# A nanobody against an Ottowia blue light sensor protein

Our target is a blue light sensor protein from Ottowia, possibly a single domain of it: MLIDYFLYTSCLPDDADASSVPAIVKQARALNASAGITGVLAFDGECFVQYVEGPPDAVQKLAAALARDTRHTRFKLHTQGSIELAERRFSAWQMGYADMDVAGEDLVIPTLAGLDGDAALDYFLNHAPALDFA

Our starting nanobody, numbered sequentially along its chain: QVQLQESGGGLVQPGGSLRLSCTASESILSLWYMGWYRQISGKERELVARIRLVDDKTDYSDSVKGRFTITRDNTKNTVYLQMNSLKRGDTAVYYCNAVRVRDGKKTDIWGQGTQVTVSS

Predicted starting complex, target first:
């Protein structure tokens, strides 16, 4: 199937705390399920990383909405593209927490933020299984 | 700098109960984890219980599961450890810990410790 995908990092605004995160996740879960978007949003206590995949039009609309969203800052797109896949990389849209208690296996958002292109995507896909999914 | 103040330690008989409190000097909503570690004499400091403040996920060491319960009160910036069915092996200094994530770094913040002694 032909899908679009993107991977970005961002952070909570300096004057915000994490209490807004559950409401963001609840809204995102509902909207992404209806749009056929799968992937992972991860949060480490300060910053986010998200991989999304899905129908090209839905993914493009979501990317535009995220770039305008004021609930996060320091938005950086690390990679995007279109690809033919036999099956989705993720079966649903999920929220995960980066606990960083497992050496070498944890997803470290600052490390990913320093990568671009295929290196950023490979890092994400290799470390996403260690997230504490909600 | 966030400061942590523990209270509630003391002397108790085996089978007894204590409740520890840890109050932060600022909102706990800005913290990633709060919890309790303990140092048994002659041993390394070890995790007892912690709570992830974004979603209330809790972790307990195997030695305290079913006996200890961690809870929080955001309005008091306080985390509690209810310790039931205490055993002599629970005798230790209990330290409050908080984890802050900022500027891409995790920082541990420690209280001064409170003594818990379980003795007949």
């Amino acid at each position: 199937m032909l899908i679009d995908y993107f991977l970005y990092t961002s952070c909570l605004p300096d004057d915000a705390d994490a209490s807004s995160v559950p409401a963001i996740v609840k809204q995102a879960r509902a909207l992404n399920a209806s749009a056929g978007i799968t992937g992972v949003l991860a949060f480490d206590g300060e910053c986010f990383v998200q991989y999304v995949e899905g129908p090209p039009d839905a993914v493009q609309k979501l990317a535009a909405a995220l770039a305008r969203d004021t609930r996060h800052t320091r938005f950086k797109l690390h990679t995007q593209g279109s690809i033919e896949l036999a099956e989705r990389r993720f079966s649903a849209w999920q929220m995960g927490y980066a606990d960083m208690d497992v050496a070498g296996e944890d997803l470290v958002i600052p490390t990913l933020a320093g990568l671009d292109g295929d290196a950023a995507l490979d890092y994400f896909l290799n470390h996403a299984p260690a997230l504490d999914f909600a | 700098q966030v400061q942590l103040q523990e209270s509630g330690g003391g002397l108790v008989q085996p089978g007894g109960s204590l409740r520890l409190s840890c109050t932060a000097s600022e909102s706990i909503l800005s913290l990633w984890y709060m919890g309790w570690y303990r140092q048994i004499s002659g041993k390394e400091r070890e995790l007892v219980a912690r709570i992830r403040l974004v979603d209330d996920k809790t972790d307990y060491s195997d030695s305290v599961k079913g006996r200890f319960t961690i809870t929080r009160d955001n309005t008091k910036n306080t985390v509690y450890l209810q310790m039931n069915s205490l055993k002599r092996g629970d005798t230790a200094v209990y330290y409050c810990n908080a984890v802050r994530v900022r500027d891409g770094k995790k920082t541990d913040i420690w209280g001064q410790g409170t003594q818990v002694t379980v003795s007949s």

Every structure here is computed, and every effect comes from comparing predicted interfaces rather than from measurement.

## The CDR2 and CDR3 contacts

We begin with R52G, in CDR2. With this edit, the binder is predicted to grip the target far worse. The arginine lies against target Y97 and forms a salt bridge with target D132. Glycine can do neither, and the variant finds no reliable binding position.

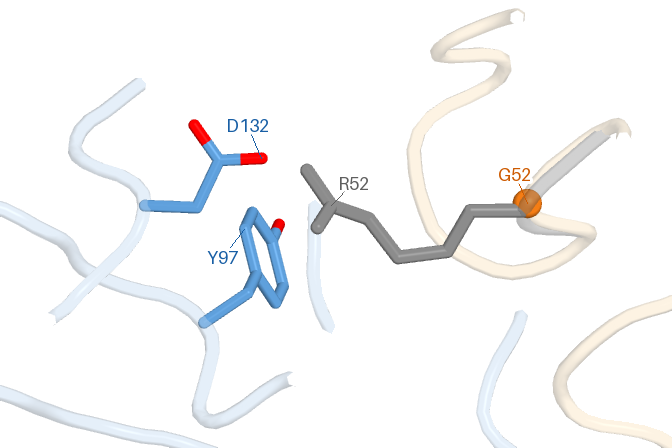
R52G near target Y97 and D132, overlaid on the earlier pose, with the old side chain gray, the new orange and target residues blue. In every panel, a dashed line is a polar contact in that particular model; only those that persist from model to model count as bonds in the text.

So, D103N, in CDR3, versus the incumbent, our best design so far: the variant is predicted to bind tighter. Both residues hydrogen-bond through their backbone to target E46, but aspartate also puts a negative charge beside that glutamate. Asparagine probably relieves the repulsion, and we carry it forward.

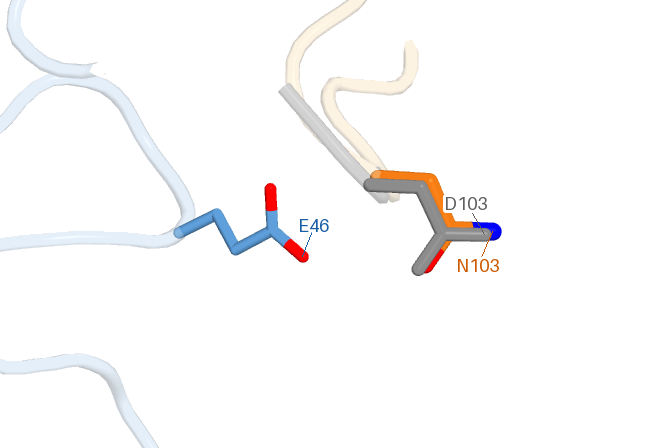
D103N beside target E46.

Together, S30E, Y33W and R52K strongly disfavor binding in the model. Before these edits, binder S30 grazes target D17, Y33 rests on target D99, and R52 bridges to target D132. Lysine preserves the charge, yet no dependable complex emerges. We cannot single out a cause.

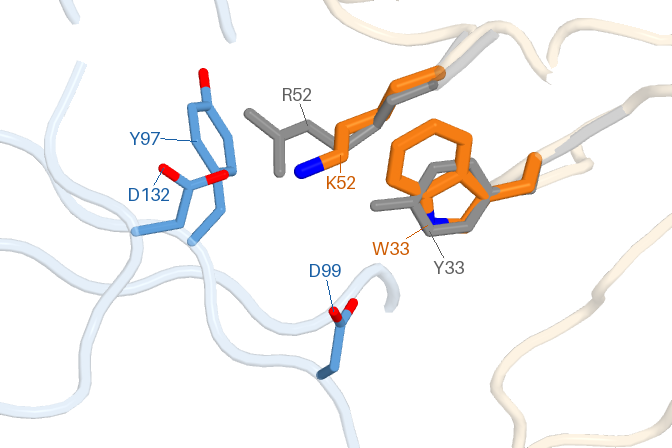
R52K and Y33W near target Y97, D99 and D132, overlaid on the earlier pose.

With V101Y, in CDR3, the modelled grip is far worse. Valine nestles against target G45 and M100, while the tyrosine variant cannot be placed with confidence. The ring may be too bulky here.

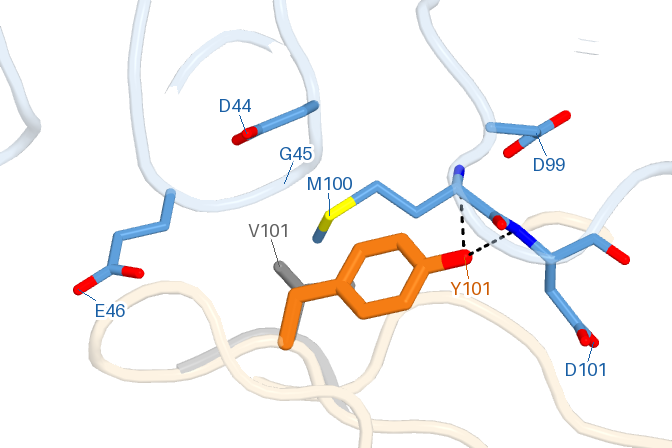
V101Y among target D44, G45, E46, D99, M100 and D101.

Now K57R, in CDR2, versus the incumbent: they are expected to bind about the same. Either side chain forms a salt bridge with target D132, so the positive charge seems to serve in both shapes. We keep lysine.

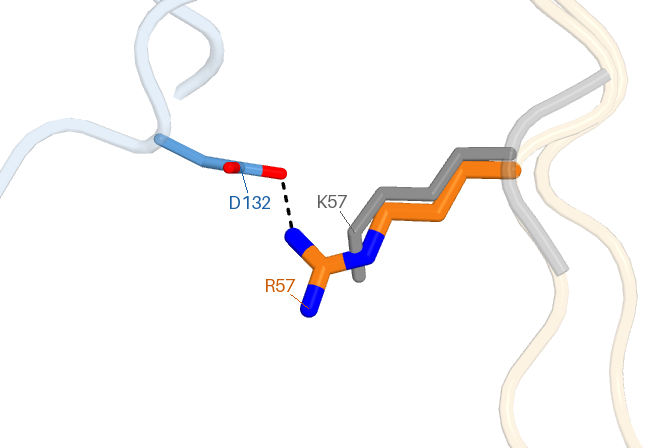
K57R beside target D132.

## Around the target's F43 and Y97

W32F, in CDR1, favors predicted binding. Tryptophan covers target F43, D44, G45 and Y97, and hydrogen-bonds to target D99. Phenylalanine gives up that bond but covers the same patch. Nearby, binder V54 trades target F43 for P22, and binder V101 reaches target E46. Perhaps the smaller ring lets the loops settle better. This becomes the incumbent.

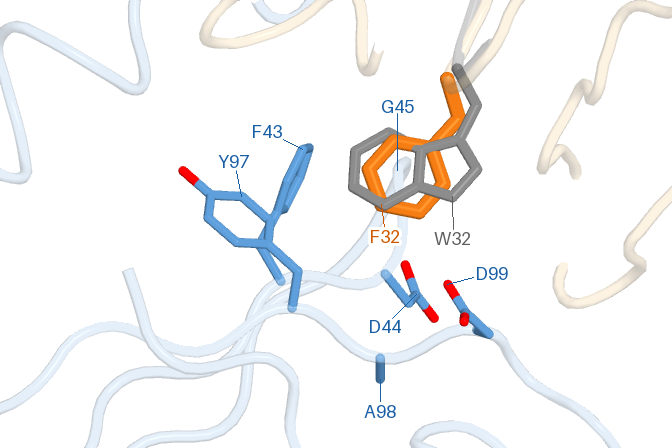
W32F among target F43, D44, G45, Y97, A98 and D99.

With L29P, R50N and D55Q, the binder is predicted to hold on far worse. In the incumbent, L29 touches target D17, R50 skims target D99, and D55 leans on target Y97. The variant has no trustworthy placement. Proline could distort CDR1, but this trial doesn't isolate it.

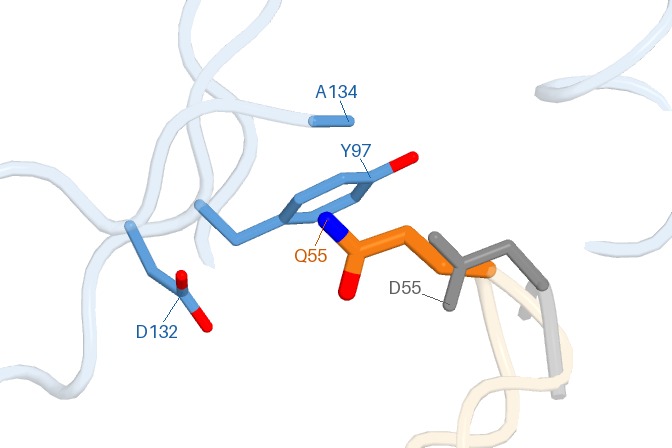
D55Q near target Y97, D132 and A134, overlaid on the earlier pose.

So, F32L versus the incumbent: the computed binding is much weaker. Leucine is still hydrophobic, but the model no longer settles on a complex. I infer that the patch around target F43 and Y97 prefers a flat aromatic ring.

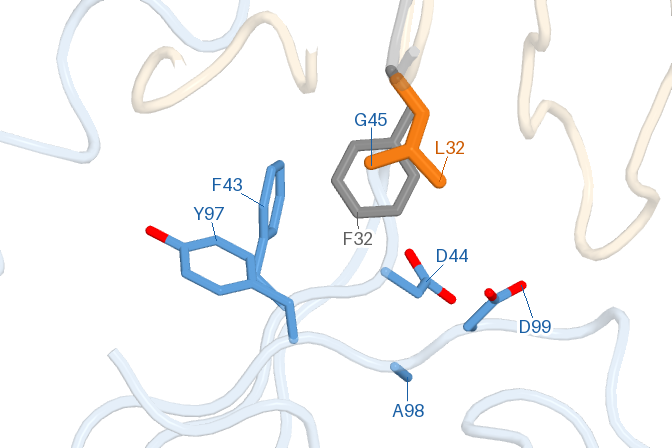
F32L among target F43, D44, G45, Y97, A98 and D99.

The combination of L29I, V54I and D55T heavily disfavors predicted binding. Binder V54 sits among target A18, V21, P22 and Y97, while L29 meets target D17 and D55 meets Y97. These edits look modest, yet the docking becomes uncertain, and the contacts don't tell us why.

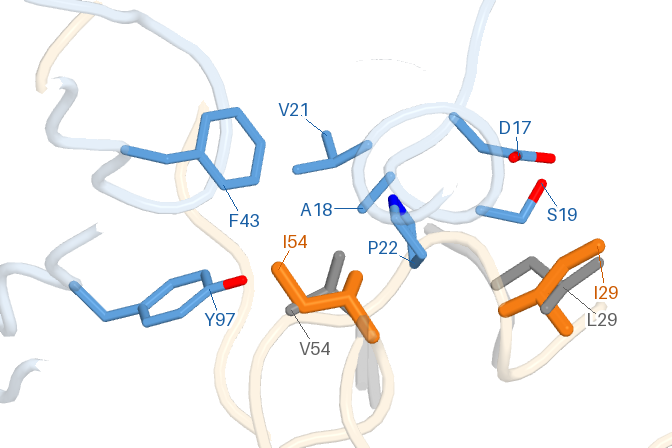
V54I and L29I near target D17, A18, S19, V21, P22, F43 and Y97.

With F32A, V54M and N103D, the expected grip is far worse. The binder moves to a different face, where M54 meets target Y5, Y51, I83, R89 and L121, D103 hydrogen-bonds to target R89 and S91, and A32 only brushes target R89 and L125. Losing the ring and restoring the acid plausibly undermine the original site, though their effects are entangled with V54M.

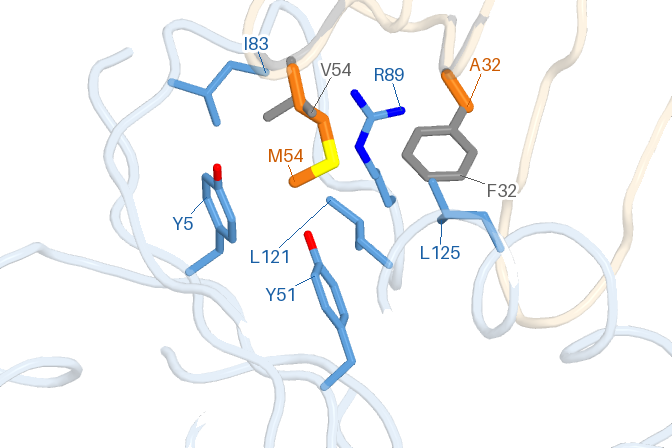
V54M and F32A near target Y5, Y51, I83, R89, L121 and L125, with the earlier binder overlaid on the variant's pose.

Take R52W, V54Y and V101Y against the incumbent: the variant is predicted to bind far more weakly. Large rings replace the arginine that pairs with target D132 and the valines beside target V21 and G45, and no convincing arrangement results. V101Y was costly alone, so we learn little about the other edits.

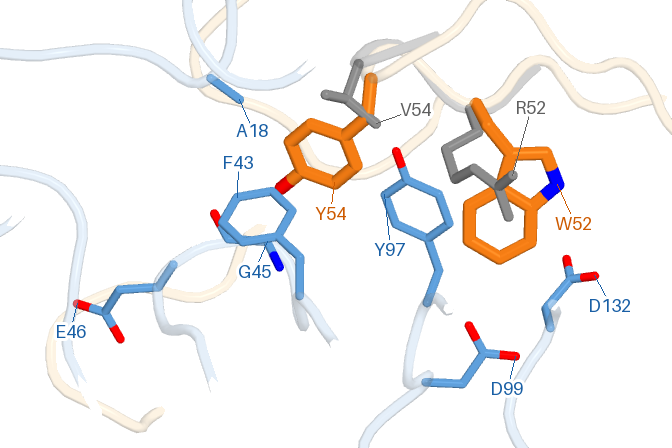
V54Y and R52W near target A18, F43, G45, E46, Y97, D99 and D132, overlaid on the earlier pose.

## The acidic rim and its neighbors

R52G, now in a binder carrying F32 and N103, has a roughly neutral influence on predicted binding. Glycine hardly reaches target Y97, but binder R50 takes over the salt bridge to target D132, and binder Y33 moves against Y97, giving up its bond to target D99. This suggests that neighbors can cover for R52 in this background, although they didn't in the starting design. The incumbent keeps its arginine.

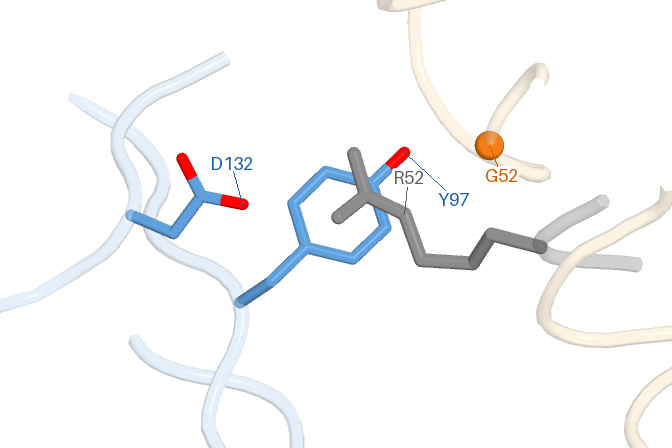
R52G near target Y97 and D132.

With L29I, R52M and V54W, the modelled grip is far worse. I29 barely reaches target D17 and A18. M52 keeps target Y97, and binder R50 again picks up target D132. W54 spreads over target V21, P22, F43, M95 and Y97. Broader contact doesn't guarantee a better interface, and these contacts leave the drop unexplained.

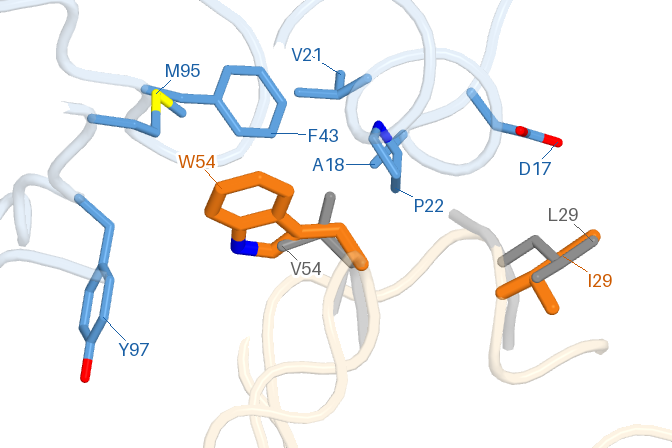
V54W and L29I near target D17, A18, V21, P22, F43, M95 and Y97.

So, Y33F, R50I and N103H versus the incumbent: predicted binding is much weaker. H103 preserves the backbone bond to target E46. But F33 lacks the hydroxyl for tyrosine's hydrogen bond to target D99, and I50 loses arginine's faint contact there. Stripping polar partners from that aspartate may contribute, though no edit is isolated.

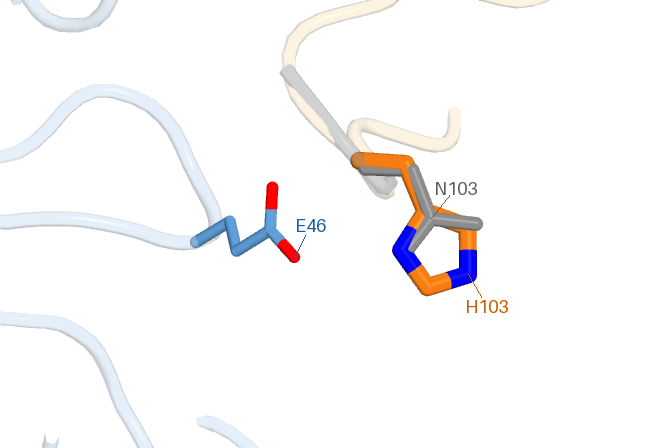
N103H beside target E46.

L53I, in CDR2, has little influence on computed binding. Neither side chain makes lasting contact with the target, which probably explains the tolerance. Leucine stays.

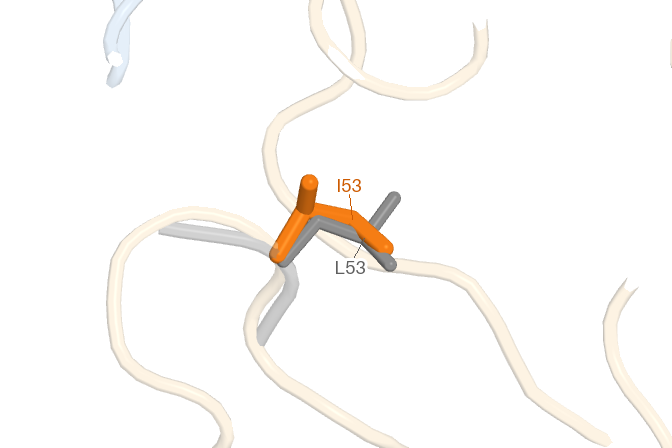
L53I, with no target residue close enough to draw.

## The D17 loop, E46 and D132

With L29M, L31F and G104S, the binder is predicted to grip the target better. Where leucine touches only target D17, M29 extends along D17, A18 and S19, with a backbone-to-backbone hydrogen bond to A18. S104 keeps glycine's backbone bond to target E46 and adds contact with target P110. Position 31 stays off the interface.

Elsewhere, binder S27 bonds to target D17, R102 to the backbone of target D14, and K106 forms a salt bridge with target D101, while V54 lets go of target A18 and P22. The gain belongs to the set, and we carry all three edits forward.

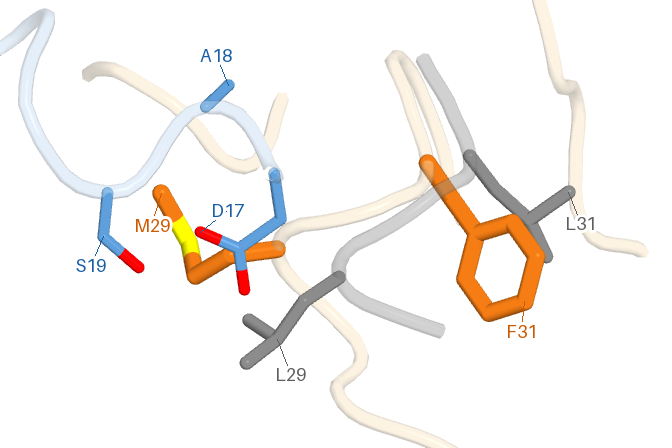
L29M and L31F near target D17, A18 and S19.

Now R52H, K57I and S104T versus the incumbent: the variant is expected to bind far more weakly. H52 keeps target Y97 and I57 lies along target Y97, D132, F133 and A134, but both salt bridges to D132 disappear. T104 touches target E46 without the backbone bond. The binder shifts, and its S27 and M29 lose target D17. Leaving D132 without those positive partners is a plausible contributor.

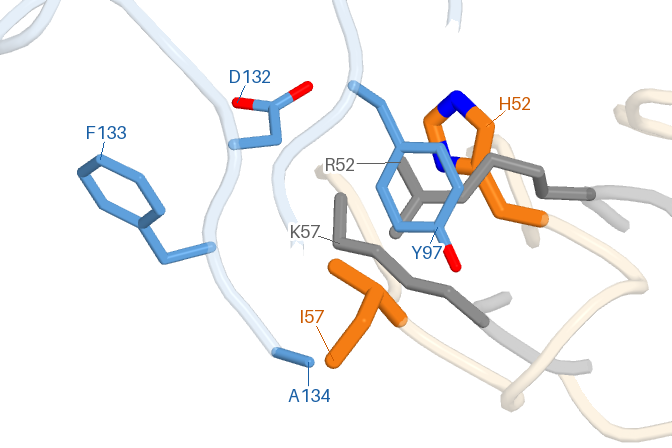
K57I and R52H near target Y97, D132, F133 and A134.

## What this target wants

The best design carries L29M, L31F, W32F, D103N and G104S. It has a confidently modelled interface and is predicted to bind far better than the start.

Its sequence: QVQLQESGGGLVQPGGSLRLSCTASESIMSFFYMGWYRQISGKERELVARIRLVDDKTDYSDSVKGRFTITRDNTKNTVYLQMNSLKRGDTAVYYCNAVRVRNSKKTDIWGQGTQVTVSS

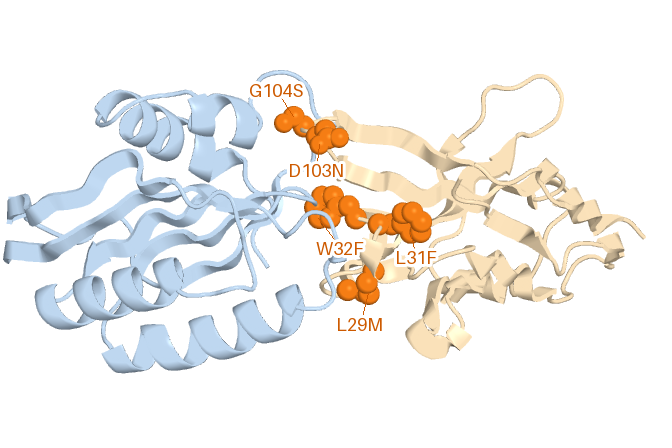
The whole complex, with the target pale blue, the binder pale orange and side chains that differ from the start as orange spheres.

At the center, the predictions favor an aromatic ring at binder position 32 against target F43 and Y97, with phenylalanine ahead of tryptophan. They favor keeping compact valines at binder positions 54 and 101, though only 101 was tested alone.

Around that center, the target is acidic. The predictions favor a positive partner for target D132, supplied by binder R52 and by lysine or arginine at 57, with R50 sometimes standing in. Beside target E46, they favor neutral asparagine at binder position 103 and backbone hydrogen bonds from 103 and 104. Binder M29 along the target's D17 loop and S104 against target P110 are supported only as part of a set.

What they disfavor is an acid beside target E46, leucine in place of the ring at binder position 32, and tyrosine at 101. Remove R52 with caution, because its predicted cost depends on the rest of the binder.